Q: The target is a tetratricopeptide repeat protein from Cytophagales, or possibly one domain of it: MNQDRINQLKKFIEEDPNDPFPKYALALEHLKDNKTISRQLFEELLEKHPDYLGTYYHAAALFAELDEFDIAEDIYKRGIDQAKNQKDAHSLKELQSAYLNFQFEN

The starting design is a minibinder: SASMEELQEIAKRAADPATSDEEREALAEELKRKIRPSNRNDILPLLYDPDSAEDRAIGEVLLDAVLNQ

Predicted structure:
Amino acid sequence: MNQDRINQLKKFIEEDPNDPFPKYALALEHLKDNKTISRQLFEELLEKHPDYLGTYYHAAALFAELDEFDIAEDIYKRGIDQAKNQKDAHSLKELQSAYLNFQFEN
Amino acid sequence: SASMEELQEIAKRAADPATSDEEREALAEELKRKIRPSNRNDILPLLYDPDSAEDRAIGEVLLDAVLNQ
């Protein structure tokens, strides 16, 4: 966890609250050490930026790690639908593969 | 606009221990000019989902360039 990066990301968020990029980076920065913060940021991203495809993979994986399997499954399904709507073949393949692995392990 | 491949090559040179401080600074400035909202989203997997220590180093250089624009 890099505190200087965290402080810079918070400044970016304050300067442009409608930009999902720094919120997503901040969620990833906290992922190992502060899962409550990461969860809150992912929930905000899913609510306010459902078209930001990057969120779904890591958000679903975090909820699965927290044994919130119903929530994780819903996030995978939402991400797959969003990737289809955007015709993003790369994101779709990545999310479908992650969802398949999730189903195999759980 | 710069491809993700071009950005990674620039960052790889900037991360190389053999690269001089003068060249490293010039490469960082080049990255700041070339990174745009349209091409920056693919930076994060290099740093947070790296396949190698090299990918992590590249991702750190790229994200630092974004944050110091």
């Amino acid at each position: 966890m890099n505190q200087d990066r965290i402080n810079q990301l918070k400044k970016f968020i304050e300067e442009d609250p409608n930009d999902p990029f720094p919120k997503y980076a901040l969620a990833l920065e906290h992922l190992k050490d502060n899962k409550t913060i990461s969860r809150q940021l992912f929930e905000e991203l899913l609510e306010k930026h459902p078209d930001y495809l990057g969120t779904y993979y890591h958000a679903a994986a975090l909820f699965a790690e927290l044994d919130e399997f119903d929530i994780a499954e819903d996030i995978y399904k939402r991400g797959i639908d969003q990737a289809k709507n955007q015709k993003d073949a790369h994101s779709l393949k990545e999310l479908q593969s992650a969802y398949l692995n999730f189903q195999f392990e759980n | 606009s710069a491809s993700m491949e071009e950005l990674q090559e620039i960052a790889k040179r900037a991360a190389d221990p053999a690269t001089s401080d003068e060249e490293r600074e010039a490469l960082a400035e080049e990255l700041k000019r070339k990174i745009r909202p349209s091409n920056r989203n693919d930076i994060l997997p290099l740093l947070y989902d790296p396949d190698s220590a090299e990918d992590r180093a590249i991702g750190e250089v790229l994200l630092d360039a974004v944050l110091n624009q």

A: All the structures here are models, and the effects on binding are estimates drawn from them, untested by experiment.

Q: The first step is Tyr48Leu. In the binder's third helix, Tyr48 lies against the target's Leu28 and Glu29 and hydrogen-bonds to Glu29. Is the edit predicted to improve binding, or is it a liability?

A: It's a large predicted liability, with no reliable model of the complex. Leucine is hydrophobic but has neither ring nor hydroxyl, so it probably gives up both the broad contact and the hydrogen bond.

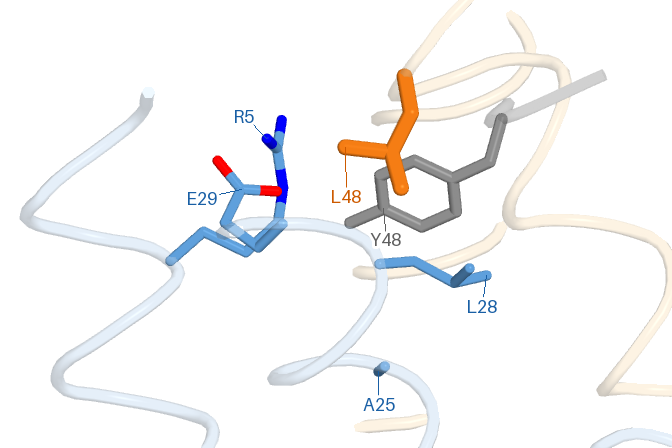
Tyr48Leu, with the old side chain in gray, the new one in orange, and target residues including Leu28 and Glu29 in blue. Throughout, dashed lines are the polar contacts of just the one model drawn; the text counts only contacts that most of the models share.

Q: How would Tyr48Trp, at the same position, change the modeled interaction?

A: It would weaken it greatly, again leaving the binder's placement uncertain. An aromatic ring alone seems insufficient: tryptophan is wider, and its hydrogen-bond donor sits elsewhere than tyrosine's.

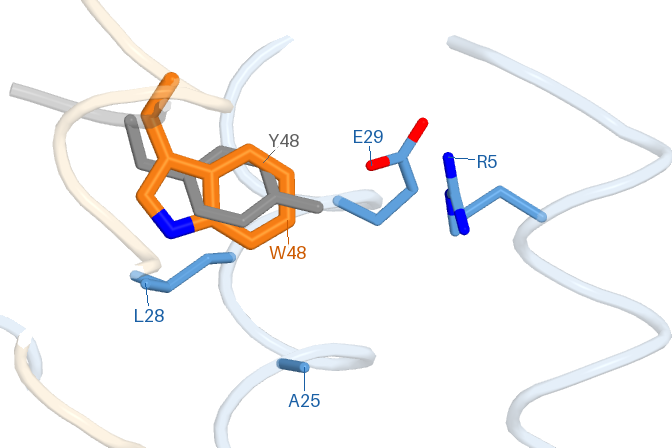
Tyr48Trp beside the target's Ala25, Leu28 and Glu29.

Q: Leu63, in the binder's fourth helix, rests on the target's Arg5 and Phe21. Is the Leu63Ala variant predicted to be the better binder?

A: No, it's predicted to be far worse, and no convincing complex emerges. Alanine's methyl group probably leaves a gap where hydrophobic bulk is needed.

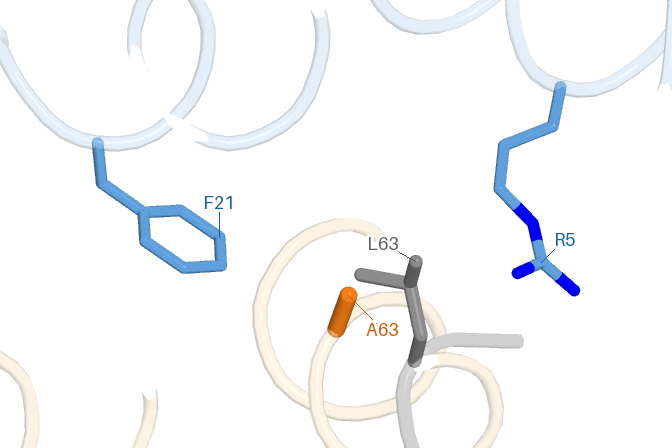
Leu63Ala with the target's Arg5 and Phe21.

Q: Arg40, in the binder's third helix, forms a salt bridge with the target's Asp19 and leans on Phe21. Does Arg40Tyr outperform the incumbent, the best design so far, in predicted binding?

A: No, it underperforms badly, without a dependable docking arrangement. Tyrosine could offer Phe21 a ring, but the missing positive charge likely matters more.

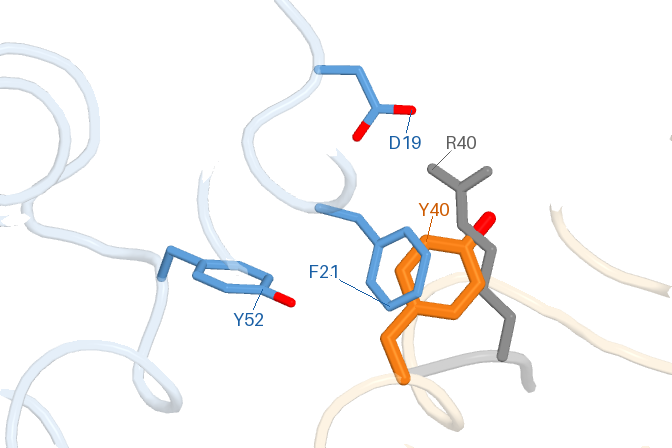
Arg40Tyr near the target's Asp19, Phe21 and Tyr52.

Q: Leu44, also in the binder's third helix, nestles among the target's Phe21, Tyr24, Ala25 and Leu28. Should we expect Leu44Ile to help binding or hurt it?

A: It's expected to hurt. Isoleucine keeps Phe21 and Tyr24 but loses Ala25 and Leu28. It branches closer to the backbone, which suggests that shape matters here even at equal size.

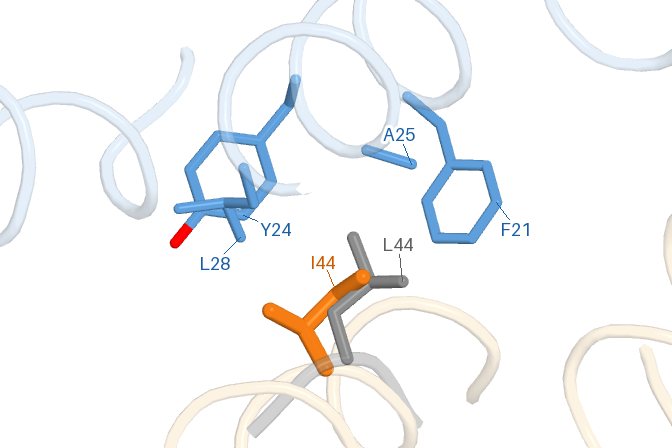
Leu44Ile among the target's Phe21, Tyr24, Ala25 and Leu28.

Q: What would Leu44Ala do to the predicted interaction at that patch?

A: It would weaken it. The binder shifts, and Ala44 touches the target's Tyr24 and Tyr52, with a backbone hydrogen bond to Tyr24. Binder Leu47 gains target Phe21, binder Leu63 gains target Ala25, and binder Asp64 forms a salt bridge with target Arg5. Binder Asn41 loses its hydrogen bond to target Tyr52. The gains apparently don't make up for leucine's fit.

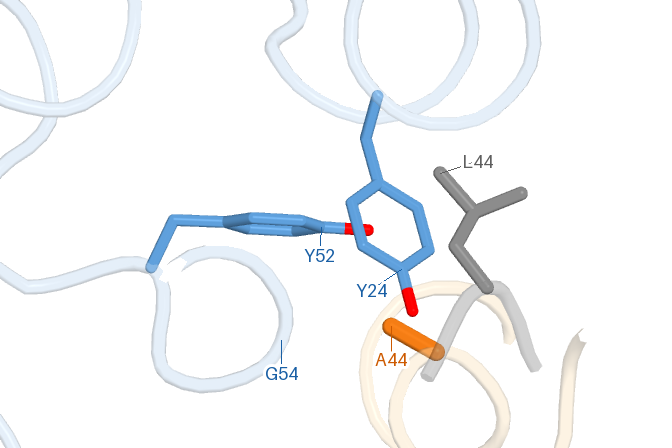
Leu44Ala with the target's Tyr24, Tyr52 and Gly54, the old binder superimposed on the new pose.

Q: Next come Tyr48Arg, Glu60Pro and Leu67Ala together. Tyr48 is the partner of the target's Glu29. In the binder's fourth helix, Glu60 grazes the target's Arg5, and Leu67 covers its Gln8, Leu9 and Phe12. Is this variant predicted to bind better?

A: No, far worse, with no trustworthy placement. Losing the tyrosine, putting proline in a helix and trimming a hydrophobic contact could each hurt, and this step can't separate them.

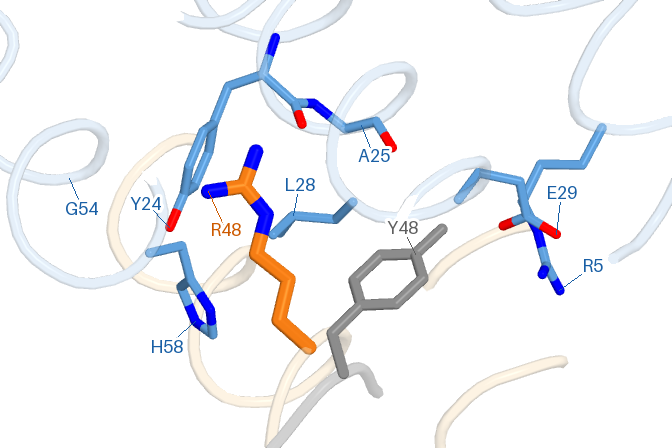
Tyr48Arg near the target's Ala25, Leu28 and Glu29, the variant overlaid on the earlier design's pose.

Q: Now Leu44Ala is joined by Leu47Tyr and Asn68Arg. Leu44 fills the patch by the target's Phe21, while Leu47, a turn along the helix, brushes target Arg5, and Asn68, near the binder's end, brushes target Gln8. Does this beat the incumbent in the predictions?

A: No, it falls far behind, and the complex is poorly defined. Leu44Ala alone is less damaging, so the other edits seem to add harm, though either or both could be responsible.

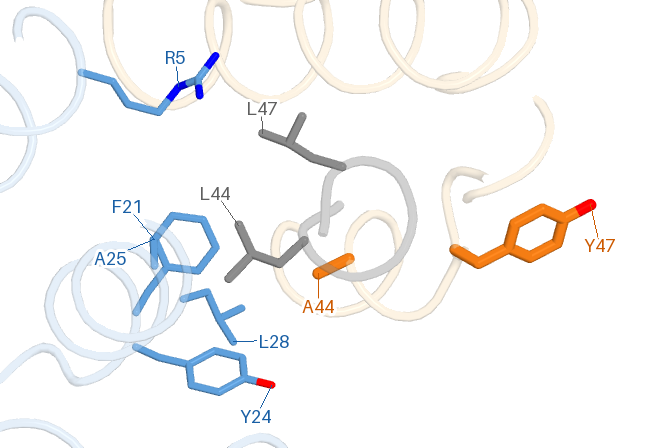
Leu44Ala and Leu47Tyr with the target's Arg5, Phe21, Tyr24 and Leu28, the variant overlaid on the earlier design's pose.

Q: Is Leu44Phe, on that same hydrophobic patch, a predicted improvement or a liability?

A: It's a severe predicted liability, yielding no credible bound structure. The rigid ring may crowd the site. With isoleucine and alanine also behind, the position appears to suit leucine's particular size and shape.

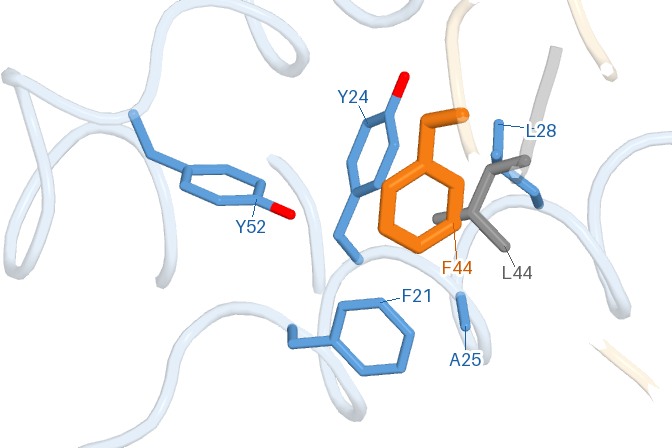
Leu44Phe among the target's Phe21, Tyr24, Ala25 and Leu28.

Q: The binder's Glu60 only skims the target's Arg5. How would Glu60Trp change the computed interaction?

A: It would weaken it sharply, and the binder finds no clear position. So faint a contact doesn't explain this. A bulky ring may not fit, or the negative charge near Arg5 may be useful.

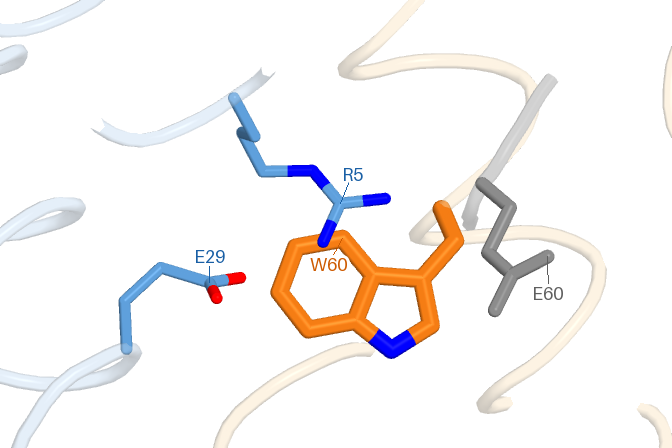
Glu60Trp with the target's Arg5 and Glu29.

Q: Take Tyr48Arg by itself, replacing the ring that meets the target's Leu28 and Glu29. Is that predicted to be the better binder?

A: No, it's predicted to be much worse, with the docking unresolved. Arginine could in principle pair with Glu29, but this site seems to need tyrosine's combination of ring and hydroxyl. This edit alone could account for the earlier result with Glu60Pro and Leu67Ala.

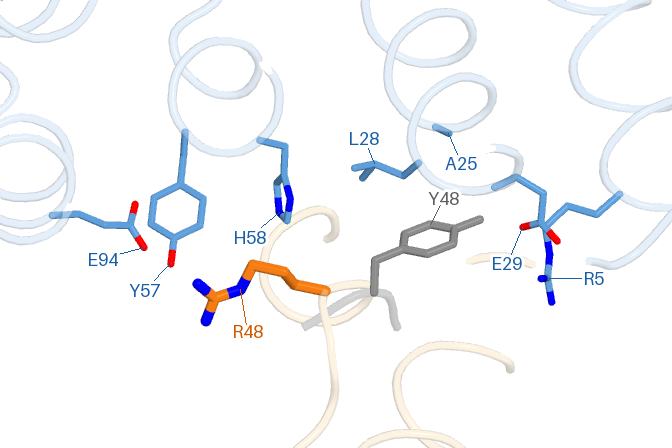
Tyr48Arg near the target's Leu28, Glu29 and His58, the variant overlaid on the earlier design's pose.

Q: Asp42, in the binder's third helix, has no consistent contact with the target. Does Asp42Ala outperform the incumbent in modeled binding?

A: Yes, it's predicted to outperform, and it becomes the incumbent. Ala42 has no lasting contact either, although the binder's Asn68 gains a hydrogen bond to the target's Gln8. The effect is probably indirect: alanine favors helices more than aspartate does, and may steady the one carrying Arg40, Leu44 and Tyr48.

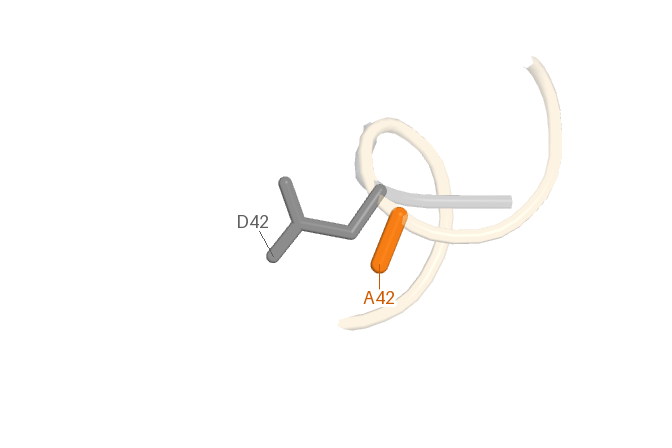
Asp42Ala, with no target residue close enough to be drawn.

Q: On top of Asp42Ala come Pro45Ala, Ala53Glu and Leu63Phe. Pro45, in the binder's third helix, and Ala53, in its fourth, make no regular contact with the target, while Leu63 sits against target Arg5 and Phe21. Do we expect an improvement or a liability?

A: An improvement is predicted, and all three edits carry forward into the new incumbent. Ala45 touches the target's Phe21, Glu53 has no stable contact, and Phe63 spreads across the target's Arg5, Gln8, Leu9 and Phe12. Binder Arg40 loses its salt bridge to target Asp19, binder Leu67 leaves target Leu9, and binder Asn68 loses its bond to target Gln8. Removing proline may regularize the helix, and the ring may cover more hydrophobic surface, but no single edit can be credited.

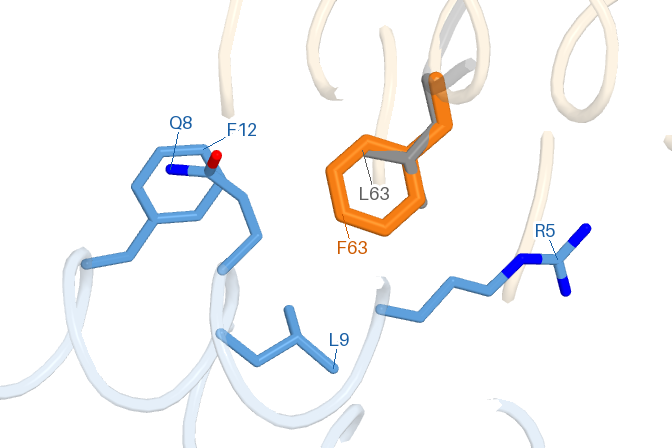
Leu63Phe with the target's Arg5, Gln8, Leu9 and Phe12, the old binder superimposed on the new pose.

Q: Next are Arg40Tyr, Asn41Trp and Leu47Trp, all in the binder's third helix. Arg40 now lies on the target's Phe12 and forms a salt bridge with Glu15. Asn41 hydrogen-bonds to the target's Asp19 and touches Phe21, and Leu47 rests on its Arg5. How would the predicted interaction change?

A: It would be far weaker, with no well-supported complex. Large rings displace polar partners of the target's acidic residues and may also crowd the interface. Arg40Tyr is harmful alone in the starting design, but its share here is unknown.

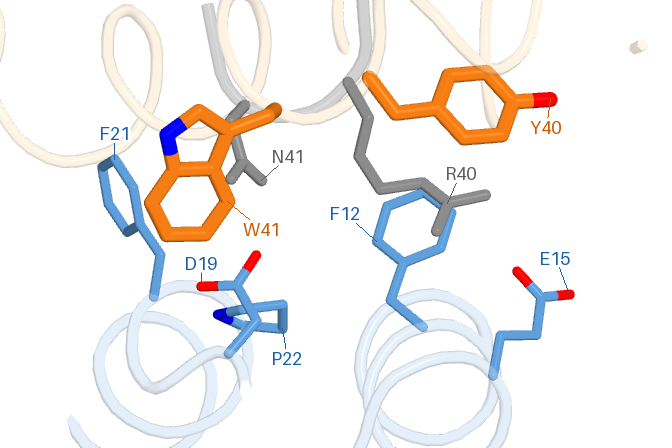
Asn41Trp and Arg40Tyr near the target's Phe12, Glu15, Asp19 and Phe21, the variant overlaid on the earlier design's pose.

Q: Consider Leu47Asn, Tyr48Lys and Phe63Leu. The binder's Leu47 meets target Arg5, Tyr48 spans target Ala25, Leu28 and Glu29 with its hydrogen bond intact, and Phe63 covers the target's Arg5, Gln8, Leu9 and Phe12. Is this variant predicted to bind better?

A: No, far worse, and its placement is doubtful. Given the other replacements of Tyr48, lysine is a likely contributor, but reduced hydrophobic contact at 47 and 63 could matter too. The step doesn't isolate the value of Phe63.

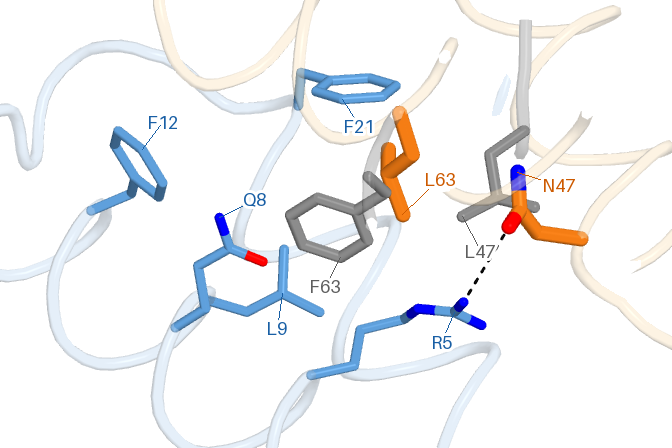
Phe63Leu and Leu47Asn with the target's Arg5, Gln8, Leu9, Phe12 and Phe21.

Q: Arg40Leu replaces the binder's partner for the target's Phe12 and Glu15. Does it outperform the incumbent in predicted binding?

A: No, it underperforms by a wide margin. Leu40 still touches Phe12, but the salt bridge is gone. As with tyrosine, hydrophobic contact seems a poor substitute for the charge.

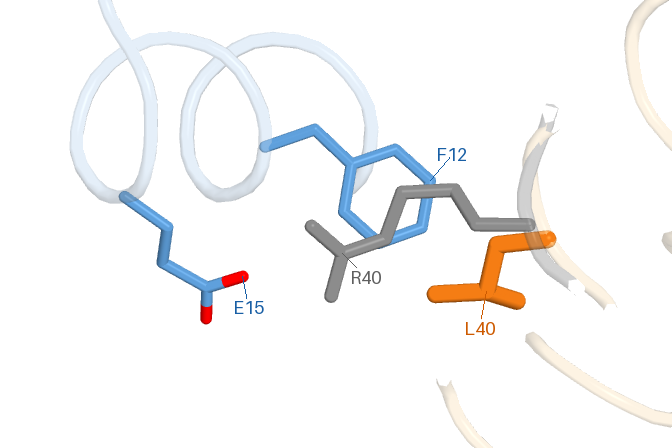
Arg40Leu beside the target's Phe12 and Glu15.

Q: Which design is best overall?

A: The one carrying Asp42Ala, Pro45Ala, Ala53Glu and Leu63Phe, which has a confidently modeled interface and is predicted to bind far better than the start: SASMEELQEIAKRAADPATSDEEREALAEELKRKIRPSNRNAILALLYDPDSEEDRAIGEVLFDAVLNQ

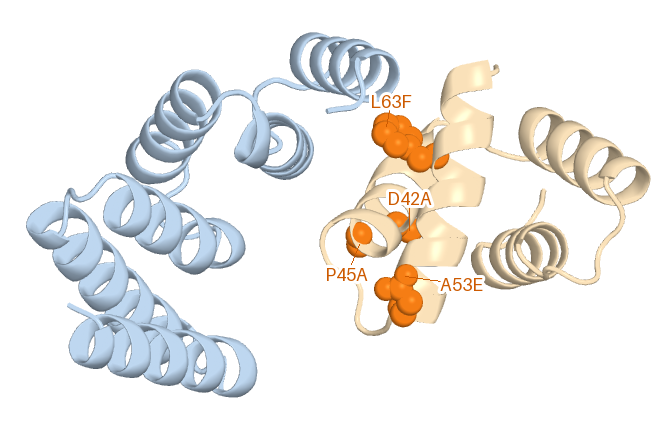
The final complex, with the target pale blue, the binder pale orange, and side chains that differ from the start as orange spheres.

Q: What does this target want from a binder?

A: The predictions favor a hydrophobic center with specific polar partners around it. On the binder's third helix, that means leucine at 44, finally against the target's Leu9, Phe21 and Pro22, and tyrosine at 48, covering Ala25 and Leu28 while hydrogen-bonding to Glu29. Arginine at 40 supplies a positive charge for the target's Glu15. The best model also has binder Asn41 bonded to target Asp19, Ala45 on target Phe21 and Leu47 on target Arg5, though none of these is tested alone.

On the fourth helix, position 63 appears to need a large hydrophobic side chain, phenylalanine in the best design, with Val66 and Leu67 extending contact along the target's first helix. Away from the contacts, alanine is favored over aspartate at 42.

The predictions argue against replacing Tyr48, removing the charge at 40, resizing or reshaping Leu44, cutting 63 down to alanine, and putting tryptophan at 60.